Designing a minibinder against RteC

Our target is the RteC protein from Chryseobacterium.

Target sequence: MRHCFVTRQNTVLTWTASKSSLVELLYALHLSKSFNGGNIEFGEIVKAVESVLKIDLGNFYKTVSEIKSRKITKTKFLQLLSDNLINEIKD

Starting minibinder: SEDAKELRRLFKKILQLFKEEKVVNAIAYAGALLQALIDFHAGKSEEEILEEVRKHIERAKAQ

Predicted starting complex, target first:
Amino acid sequence: MRHCFVTRQNTVLTWTASKSSLVELLYALHLSKSFNGGNIEFGEIVKAVESVLKIDLGNFYKTVSEIKSRKITKTKFLQLLSDNLINEIKD
Amino acid sequence: SEDAKELRRLFKKILQLFKEEKVVNAIAYAGALLQALIDFHAGKSEEEILEEVRKHIERAKAQ
């Protein structure tokens, strides 16, 4: 018996930033209600992403707590993403 | 691979859509890319994927 669907099985997309950066991004997307209009739990978003990227984010709730305890650069990765996008889109 | 080339082409199109609409919201962009990746993995067509991306863009513009 097959254990997976016959859709796309190959992906070449690999997450190469830190796992905490991915959790930071996913939590920000959840707070922004980016998926399902907000009618989805954070853990469900994490599990979907883990499946697609073939990555284990571990105790991601603990990781969120650690992010919230940052004092100086709470969202360093998100700021990097914002700066890069602004530079690319501005003509 | 064929899937890698298709995914790269799809991501280039998504960036172009954000450029055309002048949407500089990093959260909206990341959300659109992630939605597209999930839909790509689920076997949805490029047209279906880009239609969902346009919804992300319109939501960002309404803010």
């Amino acid at each position: 018996m097959r254990h997976c669907f016959v859709t796309r099985q190959n992906t070449v997309l690999t997450w190469t930033a830190s796992k905490s950066s991915l959790v930071e991004l996913l939590y920000a997307l959840h707070l922004s209600k980016s998926f399902n209009g907000g009618n989805i739990e954070f853990g469900e978003i994490v599990k979907a992403v883990e499946s697609v990227l073939k990555i284990d984010l571990g105790n991601f709730y603990k990781t969120v707590s650690e992010i919230k305890s940052r004092k100086i650069t709470k969202t360093k990765f998100l700021q990097l993403l914002s700066d890069n996008l602004i530079n690319e889109i501005k003509d | 691979s064929e899937d890698a080339k298709e995914l790269r082409r799809l991501f280039k199109k998504i960036l172009q859509l954000f450029k055309e609409e002048k949407v500089v919201n990093a959260i909206a962009y990341a959300g659109a890319l992630l939605q597209a990746l999930i839909d790509f993995h689920a076997g949805k067509s490029e047209e279906e994927i880009l239609e969902e991306v346009r919804k992300h863009i319109e939501r960002a513009k309404a803010q």

Every structure here is a model, and every reported effect on binding comes from computation rather than experiment.

Our first mutant makes two swaps in the binder's second helix, L37F and F40Y. In the starting design, our initial template, L37 rests against target L13 and V52, while F40 lies against target R8 and hydrogen-bonds to it through the backbone. The mutant is expected to be a weaker binder. It cannot be placed reliably on the target. A rigid ring may fit poorly where leucine sat, but we cannot separate the two swaps, and we keep neither.

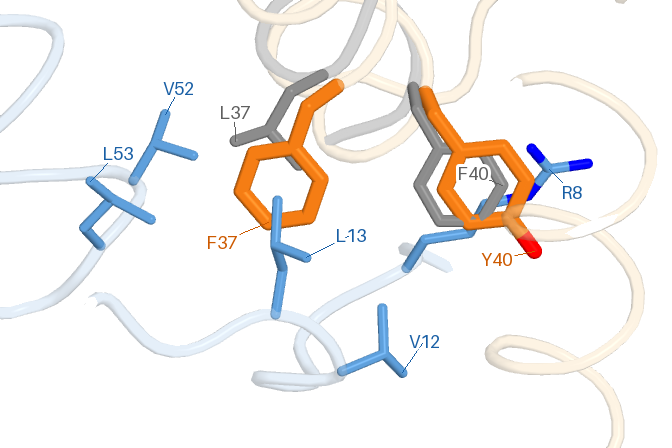
L37F and F40Y near target R8, L13 and V52, with old side chains gray, new ones orange and target residues blue. Dashes in these pictures mark polar contacts in a single prediction; a bond that most other predictions lack is treated as absent in the text.

Now take H56R, in the binder's third helix, where the histidine only grazes target S34. This one is expected to be a stronger binder. The arginine hydrogen-bonds to the backbone of S34, probably because its long side chain carries a donor within reach of that loop. Elsewhere, binder L7 gains contact with target L13 and binder F40 with target V12, while binder A4 loses V12. This becomes the template.

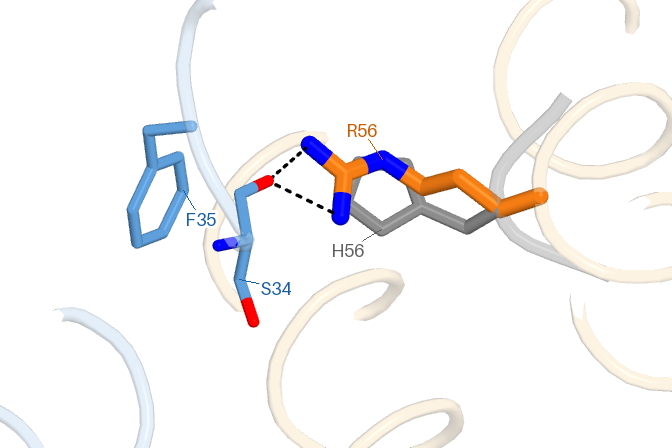
H56R beside target S34 and F35.

In the first helix we try L7D, replacing a leucine that sits against target V12 and L13. We expect a much weaker binder, and the model finds no trustworthy placement for it. Pressing a charged carboxylate against greasy side chains likely costs it water without offering a partner in return. The leucine stays.

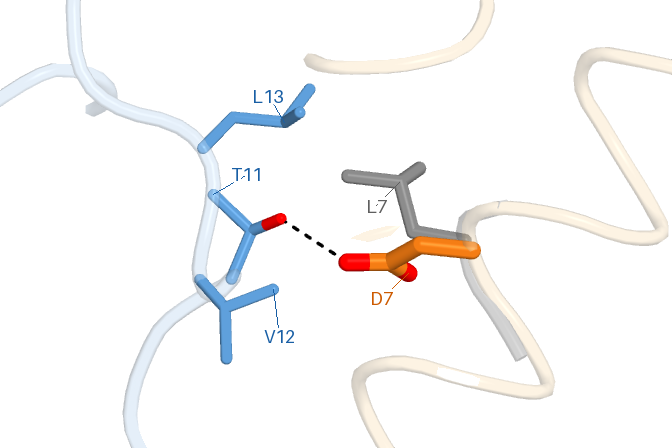
L7D with target T11, V12 and L13.

The next mutant combines V24P and R56H. Binder V24, in the loop before the second helix, leans on target I89, and R56 has its bond to the S34 backbone. Together the swaps are expected to give a weaker binder. The proline only brushes target L85, I86 and I89, and the histidine is back to grazing S34. Undoing the earlier gain could account for the loss, so we learn little about proline itself. The template stands.

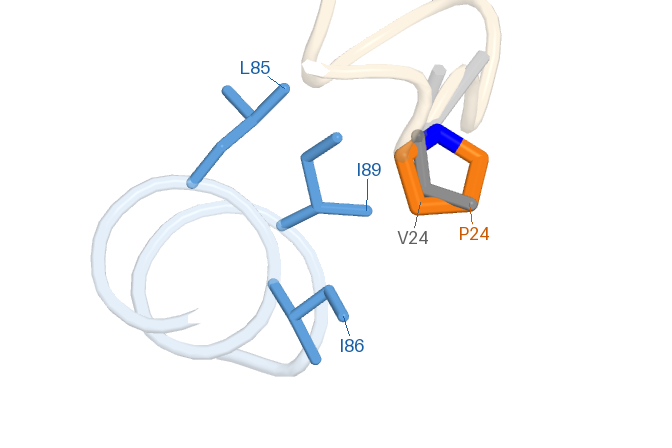
V24P near target L85, I86 and I89.

With R56I alone, a branched hydrocarbon replaces the arginine that bonds to target S34. Again a weaker binder is expected. Isoleucine makes no lasting contact with the target, and binder F40 loses target V12. This supports the idea that position 56 needs reach and a hydrogen-bond donor, so we keep arginine.

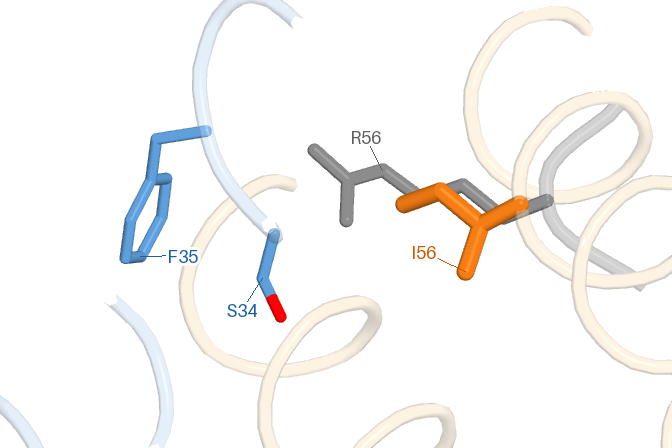
R56I beside target S34 and F35.

E6K reverses a charge in the first helix. Binder E6 formed a salt bridge with target R8 in the starting design, but has no consistent partner in the current template. The mutant is expected to bind about as well as the template. Lysine finds no partner either, which may explain the indifference, although some contacts elsewhere drop out, including the salt bridge from binder D3 to R8. We stay with glutamate.

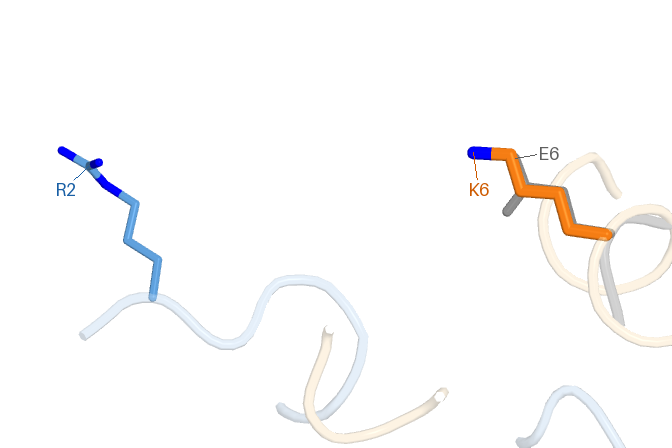
E6K with target R2.

We return to the second helix for L37M. The leucine here nestles against target L13, V52 and L53. With methionine, the design is expected to be a weaker binder. It touches the same residues, and binder V24 even gains target I86, so the contacts do not explain the loss. Perhaps the more flexible chain pays more to settle into place. Leucine is retained.

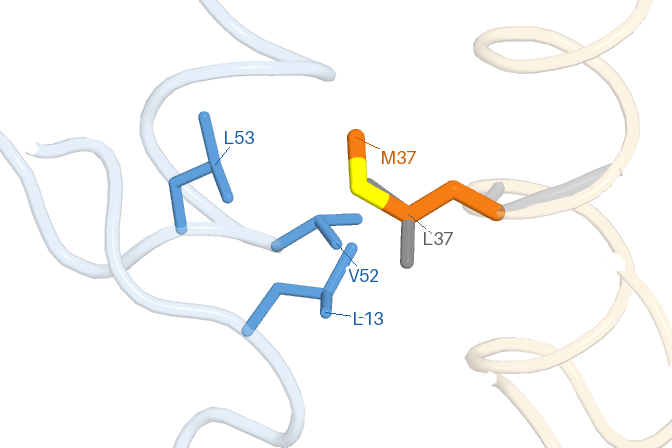
L37M among target L13, V52 and L53.

F40W enlarges the binder ring that lies against target R8 and V12, at a position whose backbone hydrogen-bonds to R8. Here we expect a stronger binder. Tryptophan keeps both the bond and the packing with R8, though the V12 contact and binder D3's salt bridge fade. No new partner explains the gain, but a broad indole may suit the arginine's long chain and positive charge better. We carry W40 into the template.

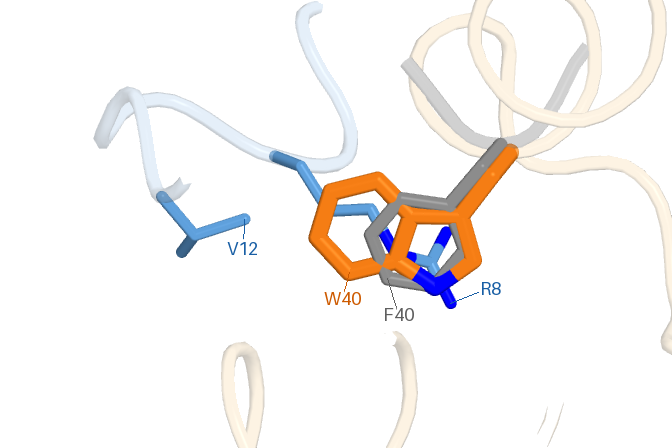
F40W against target R8 and V12.

Next come A26F and Y29F, early in the second helix. Binder A26 sits against target L81 and S82, and Y29 against target L85. The pair is expected to make a weaker binder. Yet F26 adds target L25 and L78 to its neighbors, F29 keeps L85, and binder I27 gains target L29. More contact need not mean a better fit: the new ring may crowd the site, or the lost hydroxyl may matter. Both swaps are dropped.

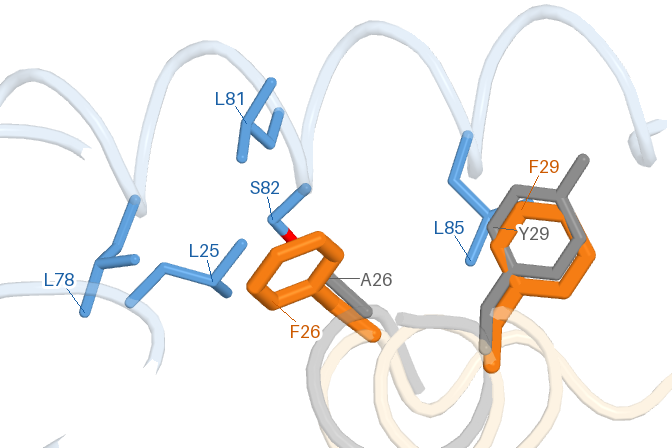
A26F and Y29F with target L25, L78, L81, S82 and L85.

L7S puts a small polar residue in place of the binder leucine, which in this template touches target V12. The result is expected to be a far weaker binder. Serine still reaches V12, and binder H41 gains a hydrogen bond to the backbone of target R8. Taken with the aspartate result, this suggests that position 7 needs to cover the patch with hydrocarbon. The template is unchanged.

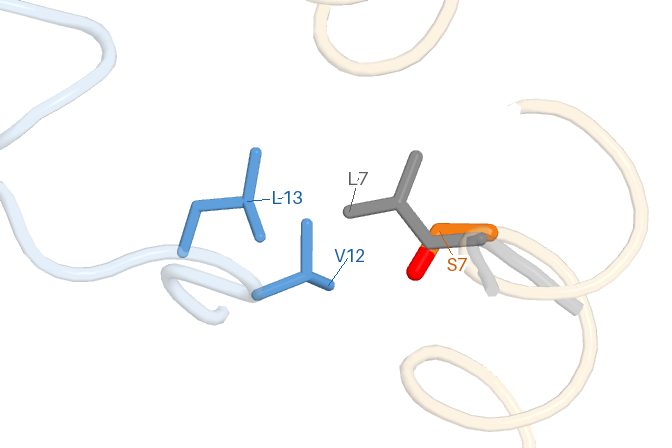
L7S beside target V12 and L13.

In the middle of the second helix, L34Q replaces a leucine lodged against target F35 and V49. This mutant, too, is expected to be a much weaker binder, and no dependable bound arrangement emerges. Glutamine is roughly similar in size, so the likely trouble is a polar amide in hydrophobic surroundings. We keep L34.

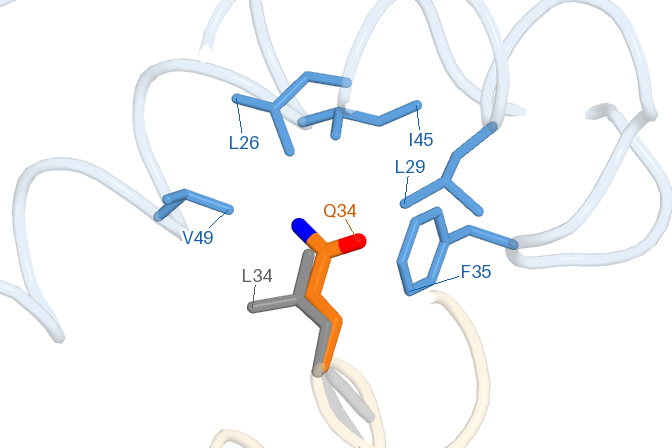
L34Q, laid onto the earlier design's pose, among target L26, L29, F35, I45 and V49.

Now we pair E6L with R56Q. In this template, binder E6 again forms a salt bridge with target R8, and R56 bonds to the backbone of target S34. A much weaker binder is expected. The leucine has no stable contact, and the glutamine merely skims S34, perhaps because it is too short. Both polar links are gone, and we cannot divide the cost between them. Neither swap goes forward.

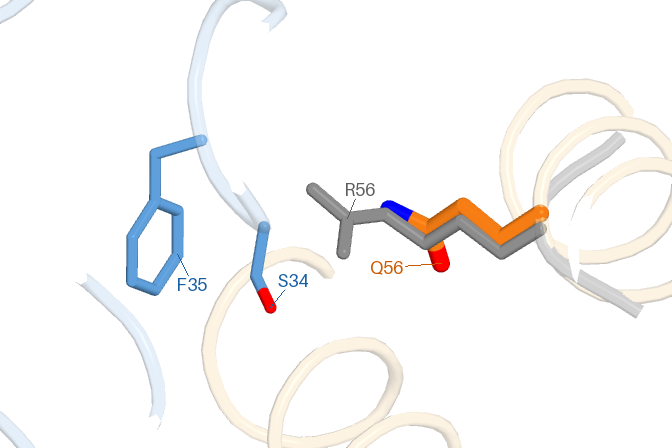
R56Q beside target S34 and F35.

The following mutant carries L7V and I38L. Binder L7 touches target V12, while I38, in the second helix, makes only glancing contact with target F35 and V52. This combination is expected to be a stronger binder. V7 meets both V12 and L13, and L38 settles against target M1, A48 and V52. Binder D3 now hydrogen-bonds to target N10 and binder H41 to the R8 backbone, while E6 loses its salt bridge. Moving the branch points may improve the hydrophobic fit, though neither swap can take the credit alone. Both join the template.

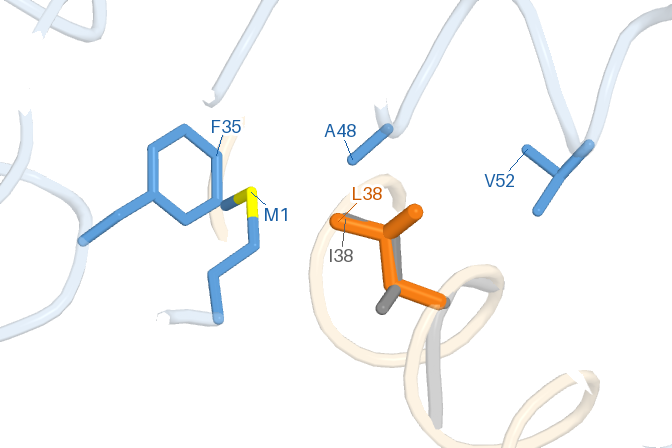
I38L with target M1, F35, A48 and V52.

H41F changes a residue near the end of the binder's second helix. The histidine touches target V52 and takes part in hydrogen bonds with target T7 and R8, largely through backbone atoms. With phenylalanine we expect a far weaker binder. The ring lies against target R8, Q9, N10 and V52, but those bonds vanish, as does the one from binder D3 to N10. A nonpolar ring probably cannot hold this loop in the same arrangement. Histidine stays.

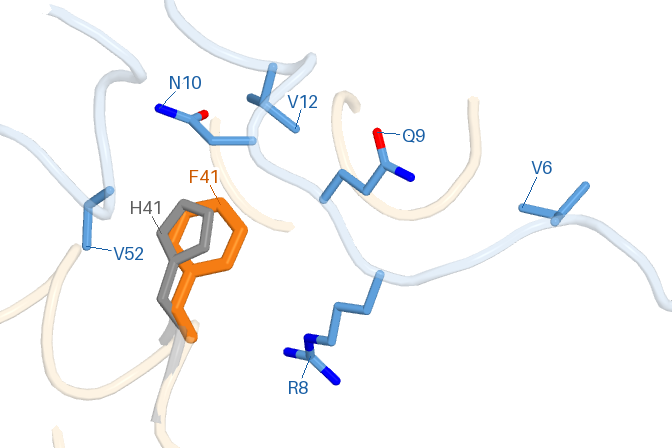
H41F with target V6, R8, Q9, N10, V12 and V52.

H41Y replaces the same histidine, with its links to target T7, R8 and V52, by a ring bearing a hydroxyl. It is expected to be a weaker binder, though the drop is smaller than with phenylalanine. Tyrosine contacts target R8, V12 and V52 and hydrogen-bonds to the backbone of N10 and V12. These bonds may partly compensate, but the original network and binder D3's bond are still lost. We keep H41.

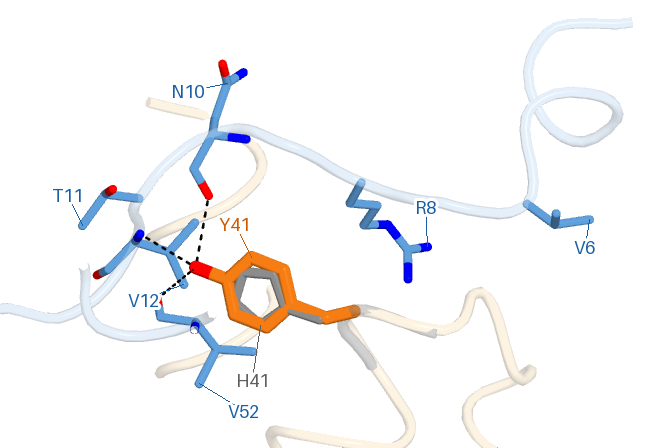
H41Y with target V6, R8, N10, T11, V12 and V52.

A30G removes a methyl group in the second helix that only lightly touches target L25 and L29. The mutant is expected to be a much weaker binder. Glycine still brushes L29, and binder I27 gains target A28, so the contacts say little about so large a loss. Glycine may loosen the helix or leave a gap beneath it. Alanine remains.

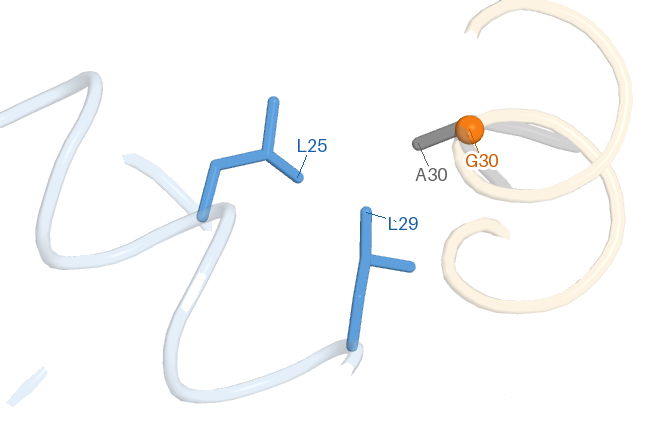
A30G near target L25 and L29.

The best design therefore carries L7V, I38L, F40W and H56R, and is expected to be a much stronger binder than the starting one, with a confidently modelled interface.

Final sequence: SEDAKEVRRLFKKILQLFKEEKVVNAIAYAGALLQALLDWHAGKSEEEILEEVRKRIERAKAQ

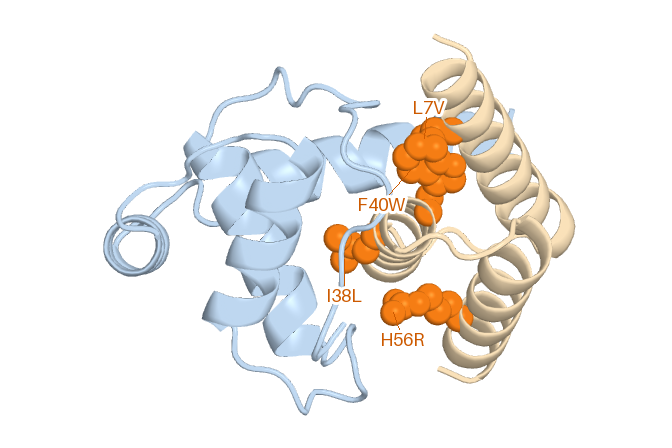
The final complex, with the target pale blue, the binder pale orange and side chains that differ from the start as orange spheres.

So what does this target want? The predictions favor a hydrophobic core built on the binder's second helix: L34 against target F35 and V49, L37 against L13 and V52, and L38 against M1, A48 and V52. They favor an aliphatic residue at binder position 7, covering target V12 and L13, and alanine at 30. Binder A26 and Y29 stay as they began, against target S82 and L85. Around that core, they favor tryptophan at 40 against target R8, histidine at 41 bonding to the T7 and R8 loop, and arginine at 56 reaching the S34 backbone.

The predictions argue against polar residues at binder positions 7 and 34, glycine at 30, methionine at 37, larger rings at 41 and shorter side chains at 56. Throughout, they favor side chains whose shape and chemistry match the site over those that simply touch more of it.